The surface covered by this nanobody was a mostly helical patch, with a short adjoining loop, on a VapC family toxin from a type II toxin-antitoxin system of Synechococcales. It mixed hydrophobic side chains with charged ones. All structures and effects described here came from computation, not from experiment.

Target sequence: MVIDSSALLAILKVEPEALPFVDCLRQPVAKRISTATLLETRIVVERQLGEAGQGELDLLLSRADITPMALEELHVHWALAGWRRYGKGRHPAGLNLGDCFSYGLAKALNAPLLFKGGDFAATDVAPALPT

Starting nanobody: EVQLVESGGGLVQPGGSLRLSCAASGYTVGTNLMGWYRQAPGKGREFVAAIRSDGTTLYADSVKGRFTISRDNSKNTVYLQMNSLRAEDTAVYYCAAPTRRGGASLYWGQGTQVTVSS

This is the structural model for those sequences.
């Protein structure tokens, strides 16, 4: 499965969605995050939780066995396809730049995406949590 | 040592009600995230409800409007009020909590059986 920044932030901020997200991360499946999504996550974590939040993010990634995947041209291809079809100002899903990297990796790997909120739910990406 | 102990399960007719309790020890209910899961025969475990320390709640769509999660901090206990029960609510119900704030693993109770049949 591919992990969006929204799912990691929900866990770190102890939102109610953290419970089903943490349970989902227990599944014995490969868990991947784009290095572009990881940068977004690190920036948002520092802005919202401070530098101490980086240590909590590192622990979460390690404990959940979430493997960063280097952004490559195939991921960029699918990210652009995601923006073209579902991008902000083009579709009700309204994917922003950060969303497109998560979308792109999920499409490139043909894998479900773990996310919070409605944006990805309006796309053709398979959700990792049943709605 | 953390323990989560569920109680209040049983046999109930369709349309009936039950209240489940989850008594926690070694874990402070009022300062943490807590929730309920269920597992029906032949199915995977599914999320039911969660309550955050500030009282914010989340429900699975299948139980919204019928189930209510609550807590009593003085008893260190979380509750699940289940109303308008249906046959598809038949499952073992588990209490769950994160092992640490922002953590990647859960504590689980032993479960309590709920059976909805005529």
């Amino acid at each position: 499965m591919v992990i969006d920044s929204s799912a990691l932030l929900a866990i770190l901020k102890v939102e109610p969605e953290a419970l089903p997200f943490v349970d989902c991360l227990r599944q014995p499946v490969a868990k991947r995050i784009s290095t572009a999504t990881l940068l977004e996550t690190r920036i948002v974590v520092e802005r919202q939780l401070g530098e101490a939040g980086q240590g909590e993010l590192d622990l979460l990634l390690s404990r959940a066995d979430i493997t960063p995947m280097a952004l490559e041209e195939l991921h960029v291809h699918w990210a652009l396809a995601g923006w073209r079809r579902y991008g902000k100002g083009r579709h009700p899903a309204g994917l922003n730049l950060g969303d497109c990297f998560s979308y792109g990796l999920a499409k490139a790997l043909n894998a479900p995406l773990l996310f919070k909120g409605g944006d990805f739910a309006a796309t053709d990406v398979a959700p990792a949590l049943p709605t | 040592e953390v323990q989560l102990v569920e109680s209040g399960g049983g046999l109930v007719q369709p349309g009936g009600s039950l209240r489940l309790s989850c008594a926690a020890s070694g874990y402070t209910v009022g300062t943490n995230l807590m929730g309920w899961y269920r597992q029906a025969p032949g199915k995977g475990r599914e999320f039911v409800a969660a309550i955050r320390s500030d009282g914010t709640t989340l429900y699975a769509d299948s139980v919204k409007g019928r189930f209510t999660i609550s807590r009593d901090n003085s008893k260190n206990t979380v509750y699940l009020q289940m109303n308008s029960l249906r046959a598809e609510d038949t499952a073992v119900y588990y209490c769950a909590a994160p092992t640490r704030r922002g953590g990647a693993s859960l504590y689980w109770g032993q479960g309590t059986q709920v059976t909805v049949s005529s």

Residues are numbered sequentially along each chain, not by an antibody scheme, and every mutation was in the binder.

## Design 1: Ala50→Ile and Ala104→Phe

Ala50 in CDR2 lay against the target's Leu19, and Ala104 in CDR3 against its Arg63 and Ala64. With both enlarged, predicted affinity fell far below that of the starting design. No reliable binding pose emerged. Crowding was a plausible cause, at either site or both.

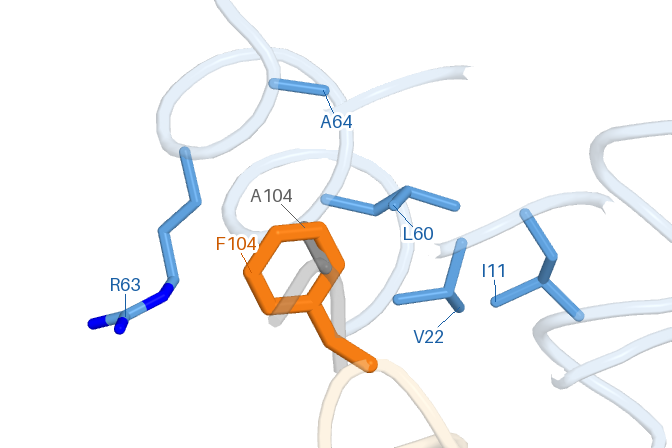
Ala104→Phe, with the old side chain in gray, the new one in orange, and target residues including Val22, Arg63 and Ala64 in blue. Throughout, dashed lines are the polar contacts of just the one model drawn; some don't hold up in repeat predictions, and the text doesn't count them.

## Design 2: Gly35→Arg

Gly35 in CDR1 only grazed the target's Leu19. Arginine here was computed to be highly unfavorable. The binder could not be placed with confidence, probably because a long, charged side chain had no room beside that leucine.

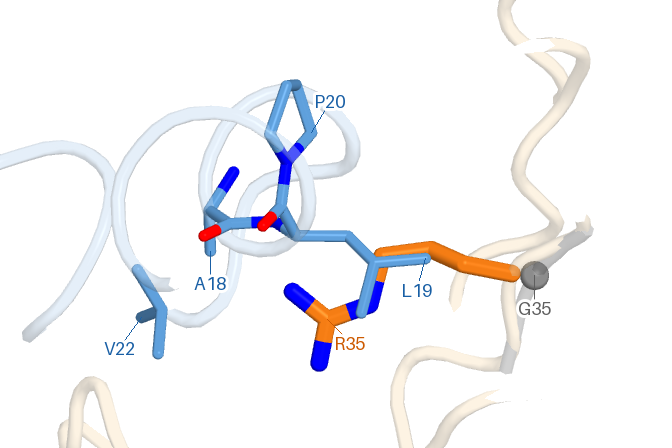
Gly35→Arg, laid onto the earlier pose near target Ala18, Leu19, Pro20 and Val22.

## Design 3: Leu33→Gly and Ala50→Arg

Leu33 in CDR1 covered the target's Val14, Ala18 and Leu19, the last shared with the binder's Ala50. The pair of mutations was predicted to weaken binding greatly. No dependable complex was found. Stripping away hydrophobic cover and bringing charge to the same patch could each have contributed.

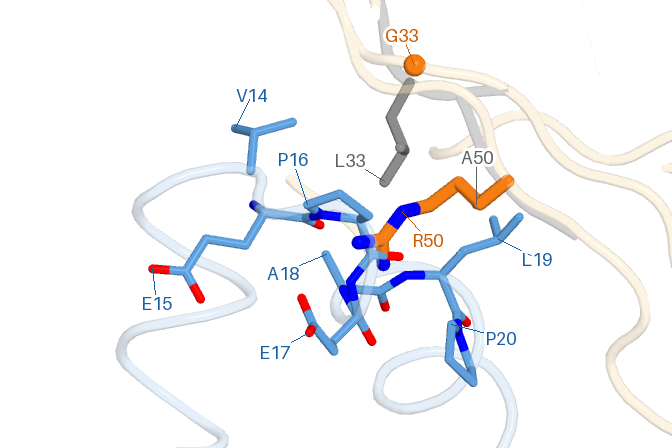
Leu33→Gly and Ala50→Arg, superimposed on the earlier pose along target Val14 to Pro20.

## Design 4: Arg100→Tyr and Gly102→Val

In CDR3, Arg100 formed a salt bridge with the target's Glu56, while Gly102 brushed its Ile11, Leu12, Val14 and Leu60. This design was far inferior by the score, and its placement was uncertain. Tyrosine could not supply the salt bridge, but its effect was not separated from that of valine.

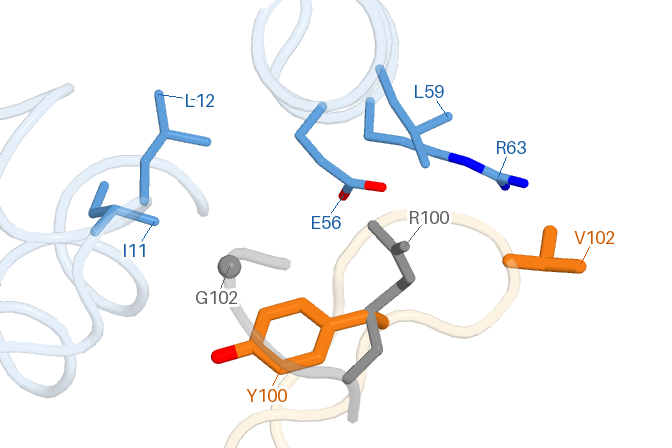
Arg100→Tyr and Gly102→Val, laid onto the earlier pose near target Leu12, Glu56 and Arg63.

## Design 5: Ser105→Glu

Ser105 in CDR3 made only light contact with the target's Val22. Predicted affinity was lower with glutamate. Glu105 formed a salt bridge with target Arg63, but the binder's Ala104 left that arginine, and its Leu106 left target Leu19 and Asp23. The new charge pair apparently did not repay the lost packing.

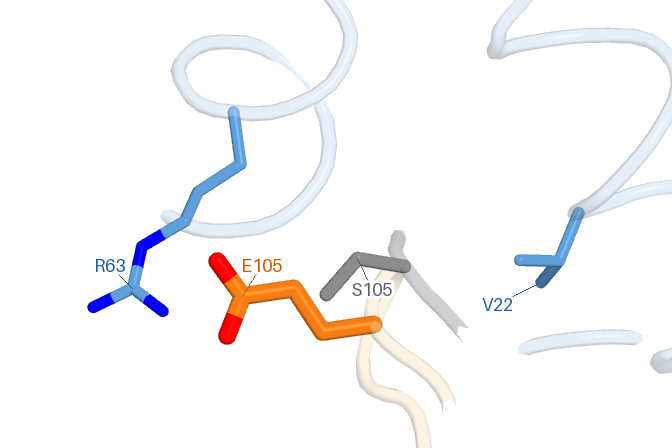
Ser105→Glu beside target Val22 and Arg63.

## Design 6: Leu58→Phe

Leu58 in CDR2 rested on the target's Pro16 and Glu17. Predicted affinity fell steeply with phenylalanine, and no convincing pose remained. Both side chains are hydrophobic, so the trouble was probably the size or flat shape of the ring.

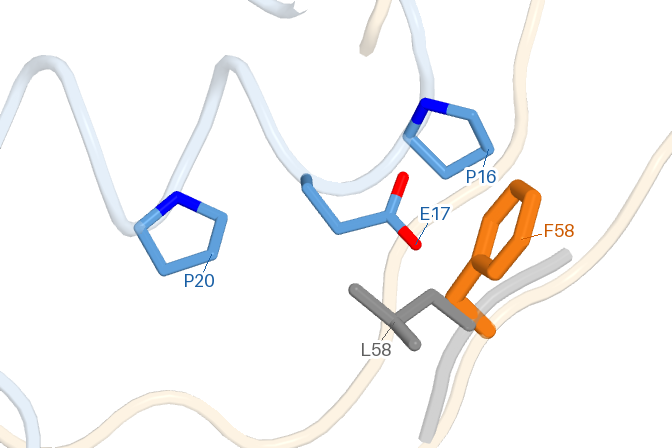
Leu58→Phe, overlaid on the earlier pose with target Pro16, Glu17 and Pro20.

## Design 7: Gly102→Ala

This mutation added one methyl group where glycine skimmed the target's Ile11, Leu12, Val14 and Leu60. It was computed to be strongly unfavorable, leaving the pose unresolved. Such a cost for so small a change suggested that CDR3 needed either a very close approach or a backbone shape that glycine adopts easily.

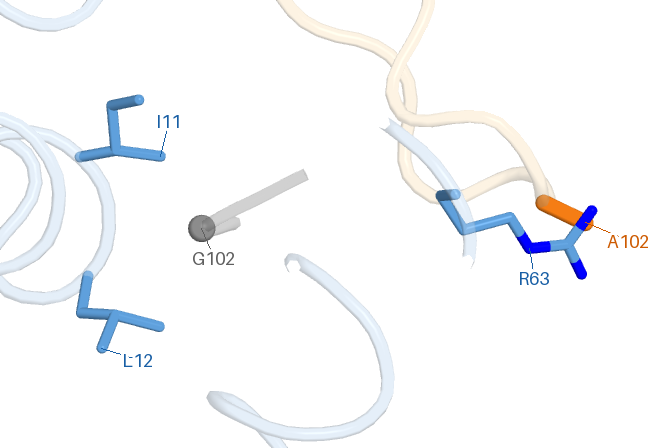
Gly102→Ala, laid onto the earlier pose beside target Ile11, Leu12 and Arg63.

## Design 8: Leu33→Phe and Ala50→Asp

Both original residues contacted the target's Leu19, and Leu33 also met its Val14 and Ala18. The design was inferior by the score to the start. The binder took a different pose, with Phe33 against target Glu51 and Ala52, and Asp50 hydrogen-bonded to the backbone of that glutamate. The original hydrophobic patch may have been unable to accept the ring, the charge or both.

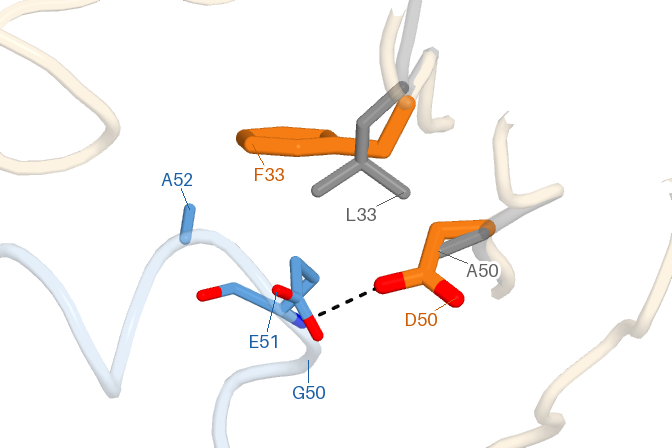
Leu33→Phe and Ala50→Asp near target Gly50, Glu51 and Ala52, with the old binder laid onto the new pose.

## Design 9: Gly102→Val

Valine alone now replaced the glycine lying near the target's Ile11, Leu12, Val14 and Leu60. Predicted affinity was much lower, with no trustworthy pose. Valine was thus enough to produce a loss like that of design 4, perhaps by distorting the loop, and the effect of Arg100→Tyr remained unknown.

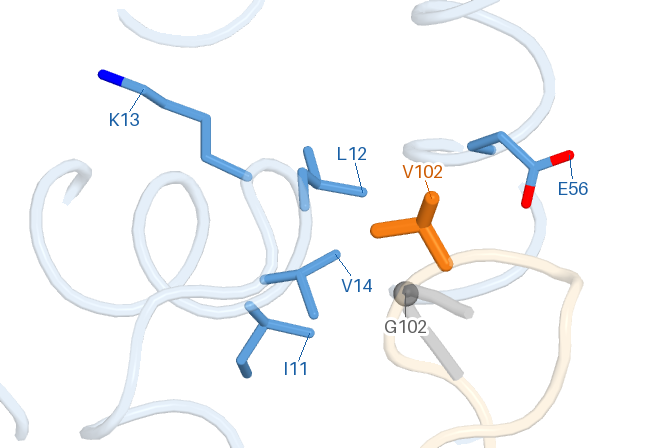
Gly102→Val with target Ile11 to Val14 and Glu56.

## Design 10: Leu33→Pro and Leu58→Met

Leu33 sat on the target's Val14, Ala18 and Leu19, and Leu58 on its Pro16 and Glu17. Replacing both was predicted to weaken binding severely. The complex could not be modelled reliably. Proline may have bent CDR1 and reduced its hydrophobic reach, although methionine could have shared the blame.

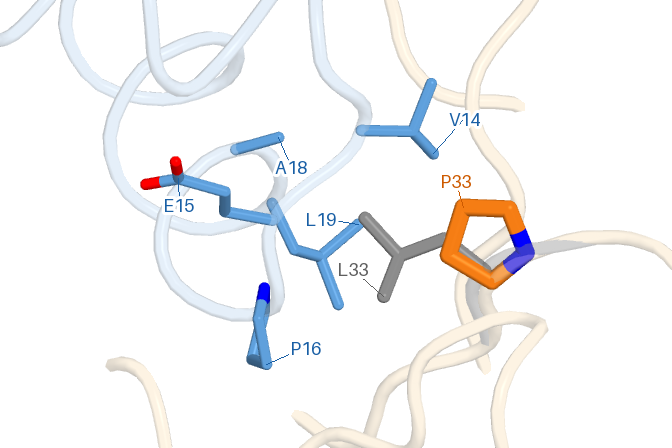
Leu33→Pro, superimposed on the earlier pose near target Val14, Ala18 and Leu19.

## Design 11: Gly102→Phe and Gly103→Ser

Both glycines lightly touched the target's Ile11 and Leu60, with Gly103 also near its Val22. The combination was computed to be very unfavorable. Phe102 settled against target Leu12 and Glu56, while Ser103 only grazed Val22. The binder's Arg100 lost its salt bridge and came near the like-charged target Arg63, and its Ala50 and Ala104 lost contacts with Leu19 and Arg63, respectively. The loop seemed to have traded attraction for repulsion.

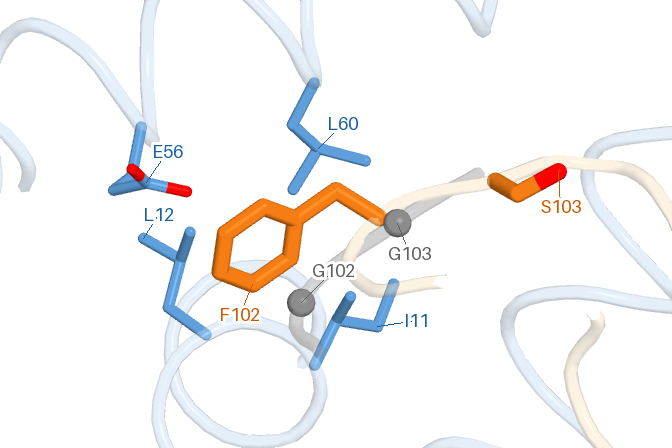
Gly102→Phe and Gly103→Ser with target Ile11, Leu12, Glu56 and Leu60.

## Design 12: Gly102→Phe

Here Gly103 was kept, and only Gly102, close to the target's Leu12 and Leu60, was changed. Predicted affinity fell, though less than in design 11, implying that serine had added harm there. Phe102 leaned on target Glu56, which lost its salt bridge to Arg100. The binder's Thr56 and Trp108 also parted from target Pro16 and Asp23. Since phenylalanine cost less than alanine or valine, a need for glycine's backbone freedom fitted better than size alone.

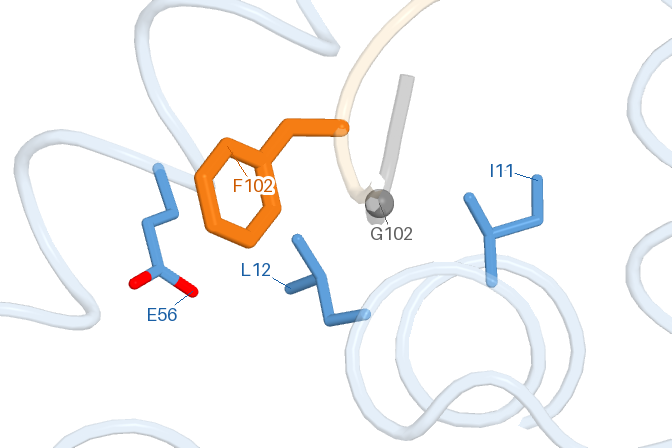
Gly102→Phe beside target Ile11, Leu12 and Glu56.

## Design 13: Ala96→Val

Ala96, at the base of CDR3, just reached the target's Leu19. Valine was predicted to strengthen binding, and this became the best design so far. Val96 still touched Leu19 only lightly. The binder's Tyr37 moved its hydrogen bond from the Leu19 backbone to target Asp23, its Arg45 lost a salt bridge to Asp23, and its Leu106 left Leu19. These contacts did not explain the gain, though valine may have supported the loop better.

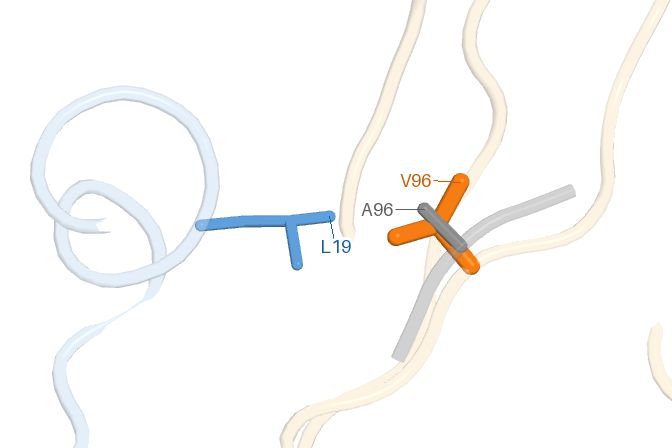
Ala96→Val beside target Leu19.

## Design 14: Pro98→Leu and Ser105→Thr

In the Val96 design, CDR3's Pro98 lay on the target's Leu19 and Ser105 brushed its Val22. Predicted affinity was essentially unchanged by the two mutations, so the pair was not kept. Leu98 spread across target Ala18, Leu19 and Val22, and Thr105 grazed Arg63. The binder's Leu33 and Val96 gained packing and its Arg45 regained its salt bridge, but its Arg100, Arg101 and Ala104 lost contacts with target Glu56, Val14 and Arg63. Gains and losses plausibly cancelled.

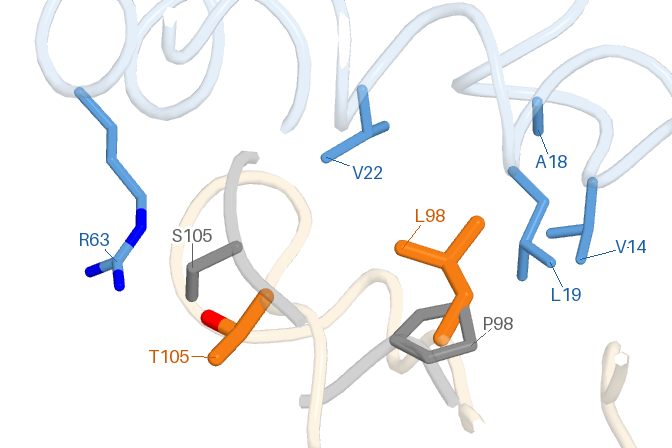
Pro98→Leu and Ser105→Thr with target Ala18, Leu19, Val22 and Arg63.

## Design 15: Pro98→Leu and Thr99→Glu

Again on the Val96 design, the proline against the target's Leu19 was replaced, together with Thr99, which had no stable target contact. Predicted affinity rose, and both mutations were carried forward. Leu98 lightly touched target Val14, Ala18, Leu19 and Val22, while Glu99 made no lasting contact.

The binder's Leu33 gained contact with target Pro16, its Arg100 with Val14, and its Gly102 backbone hydrogen-bonded to Arg63. Its Tyr37 lost the hydrogen bond to Asp23, and its Arg101 and Ala104 lost packing. The benefit may have come from a reseated CDR3, but neither mutation could be credited alone.

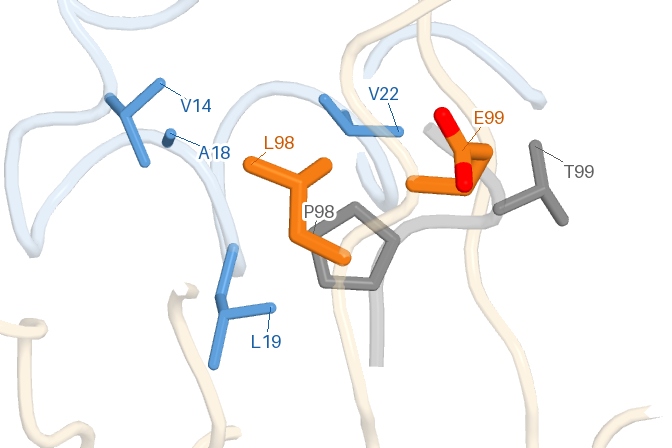
Pro98→Leu and Thr99→Glu with target Val14, Ala18, Leu19 and Val22.

## Design 16: Val96→Ala and Ser105→Gly

In the best design so far, Val96 grazed the target's Leu19, and Ser105 its Val22 and Arg63. Shrinking both gave a design far inferior by the score. Ala96 and Gly105 kept those faint contacts, with Gly105 also near target Arg26, so the interface offered little explanation. Undoing the helpful valine and loosening the loop may both have mattered.

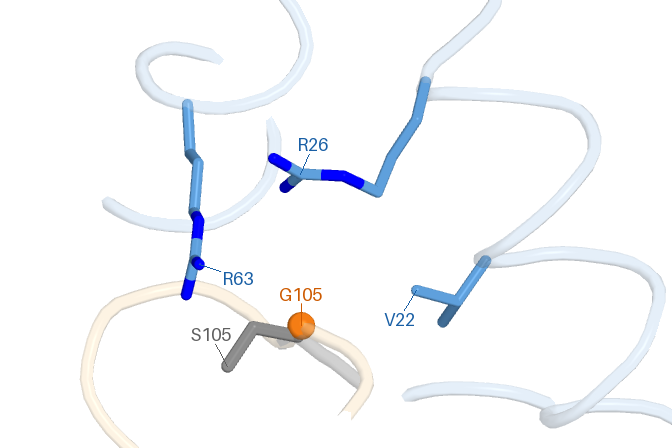
Ser105→Gly with target Val22, Arg26 and Arg63.

## Design 17: Leu98→Gln

Leu98 sat loosely among the target's Val14, Ala18, Leu19 and Val22. With glutamine, predicted affinity was far lower than for design 15, and no credible pose was obtained. A polar amide probably lacked hydrogen-bond partners on a hydrophobic surface that had accepted both proline and leucine.

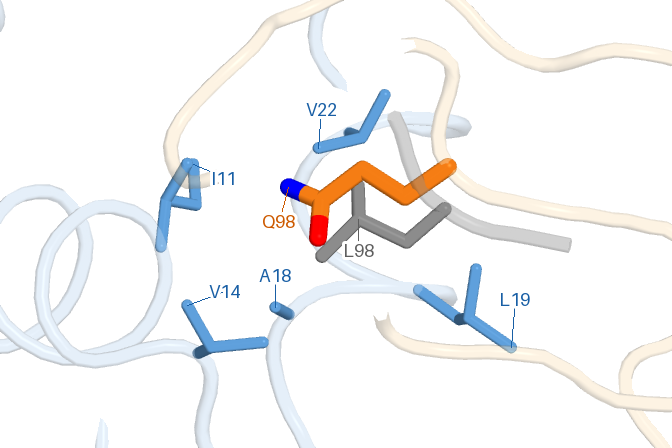
Leu98→Gln, laid onto the earlier pose among target Val14, Ala18, Leu19 and Val22.

## The resulting complex

Design 15 was the best overall. It carried Ala96→Val, Pro98→Leu and Thr99→Glu, and its predicted affinity was far higher than that of the start, with a confidently modelled interface.

Final nanobody: EVQLVESGGGLVQPGGSLRLSCAASGYTVGTNLMGWYRQAPGKGREFVAAIRSDGTTLYADSVKGRFTISRDNSKNTVYLQMNSLRAEDTAVYYCVALERRGGASLYWGQGTQVTVSS

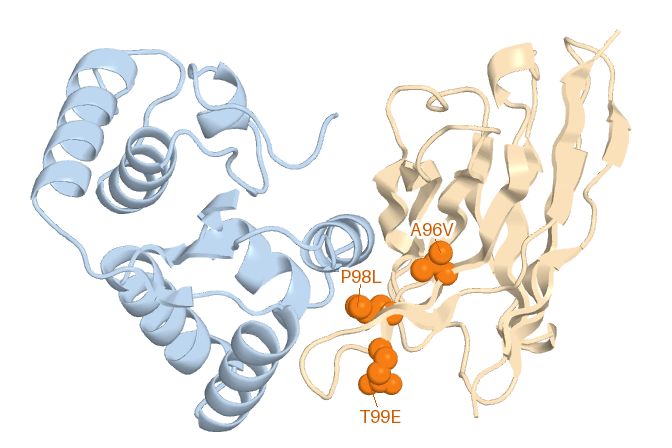
The final complex, with the target in pale blue, the binder in pale orange, and side chains that differ from the start as orange spheres.

## What the predictions favored

The predictions favored close-fitting, nonpolar cover for the target's Val14, Pro16, Ala18, Leu19, Pro20 and Val22. The binder supplied it with Leu33, Phe47, a small Ala50, Leu58 and Leu106. Valine was preferred to alanine at position 96, and position 98 suited a nonpolar residue, with leucine doing best alongside Glu99.

Polar contacts surrounded this core. In the final model, the binder's Arg45 and Arg100 formed salt bridges with target Asp23 and Glu56, and its Arg52 hydrogen-bonded to the backbone of target Lys13 and Val14. The backbones of binder Gly102 and Ala104 engaged target Arg63, and glycine beat every replacement tried at 102.

The predictions argued against bringing charged or polar side chains to the patch around target Leu19, placing phenylalanine at binder position 58, replacing the CDR3 glycines, or gaining a salt bridge at the expense of existing packing.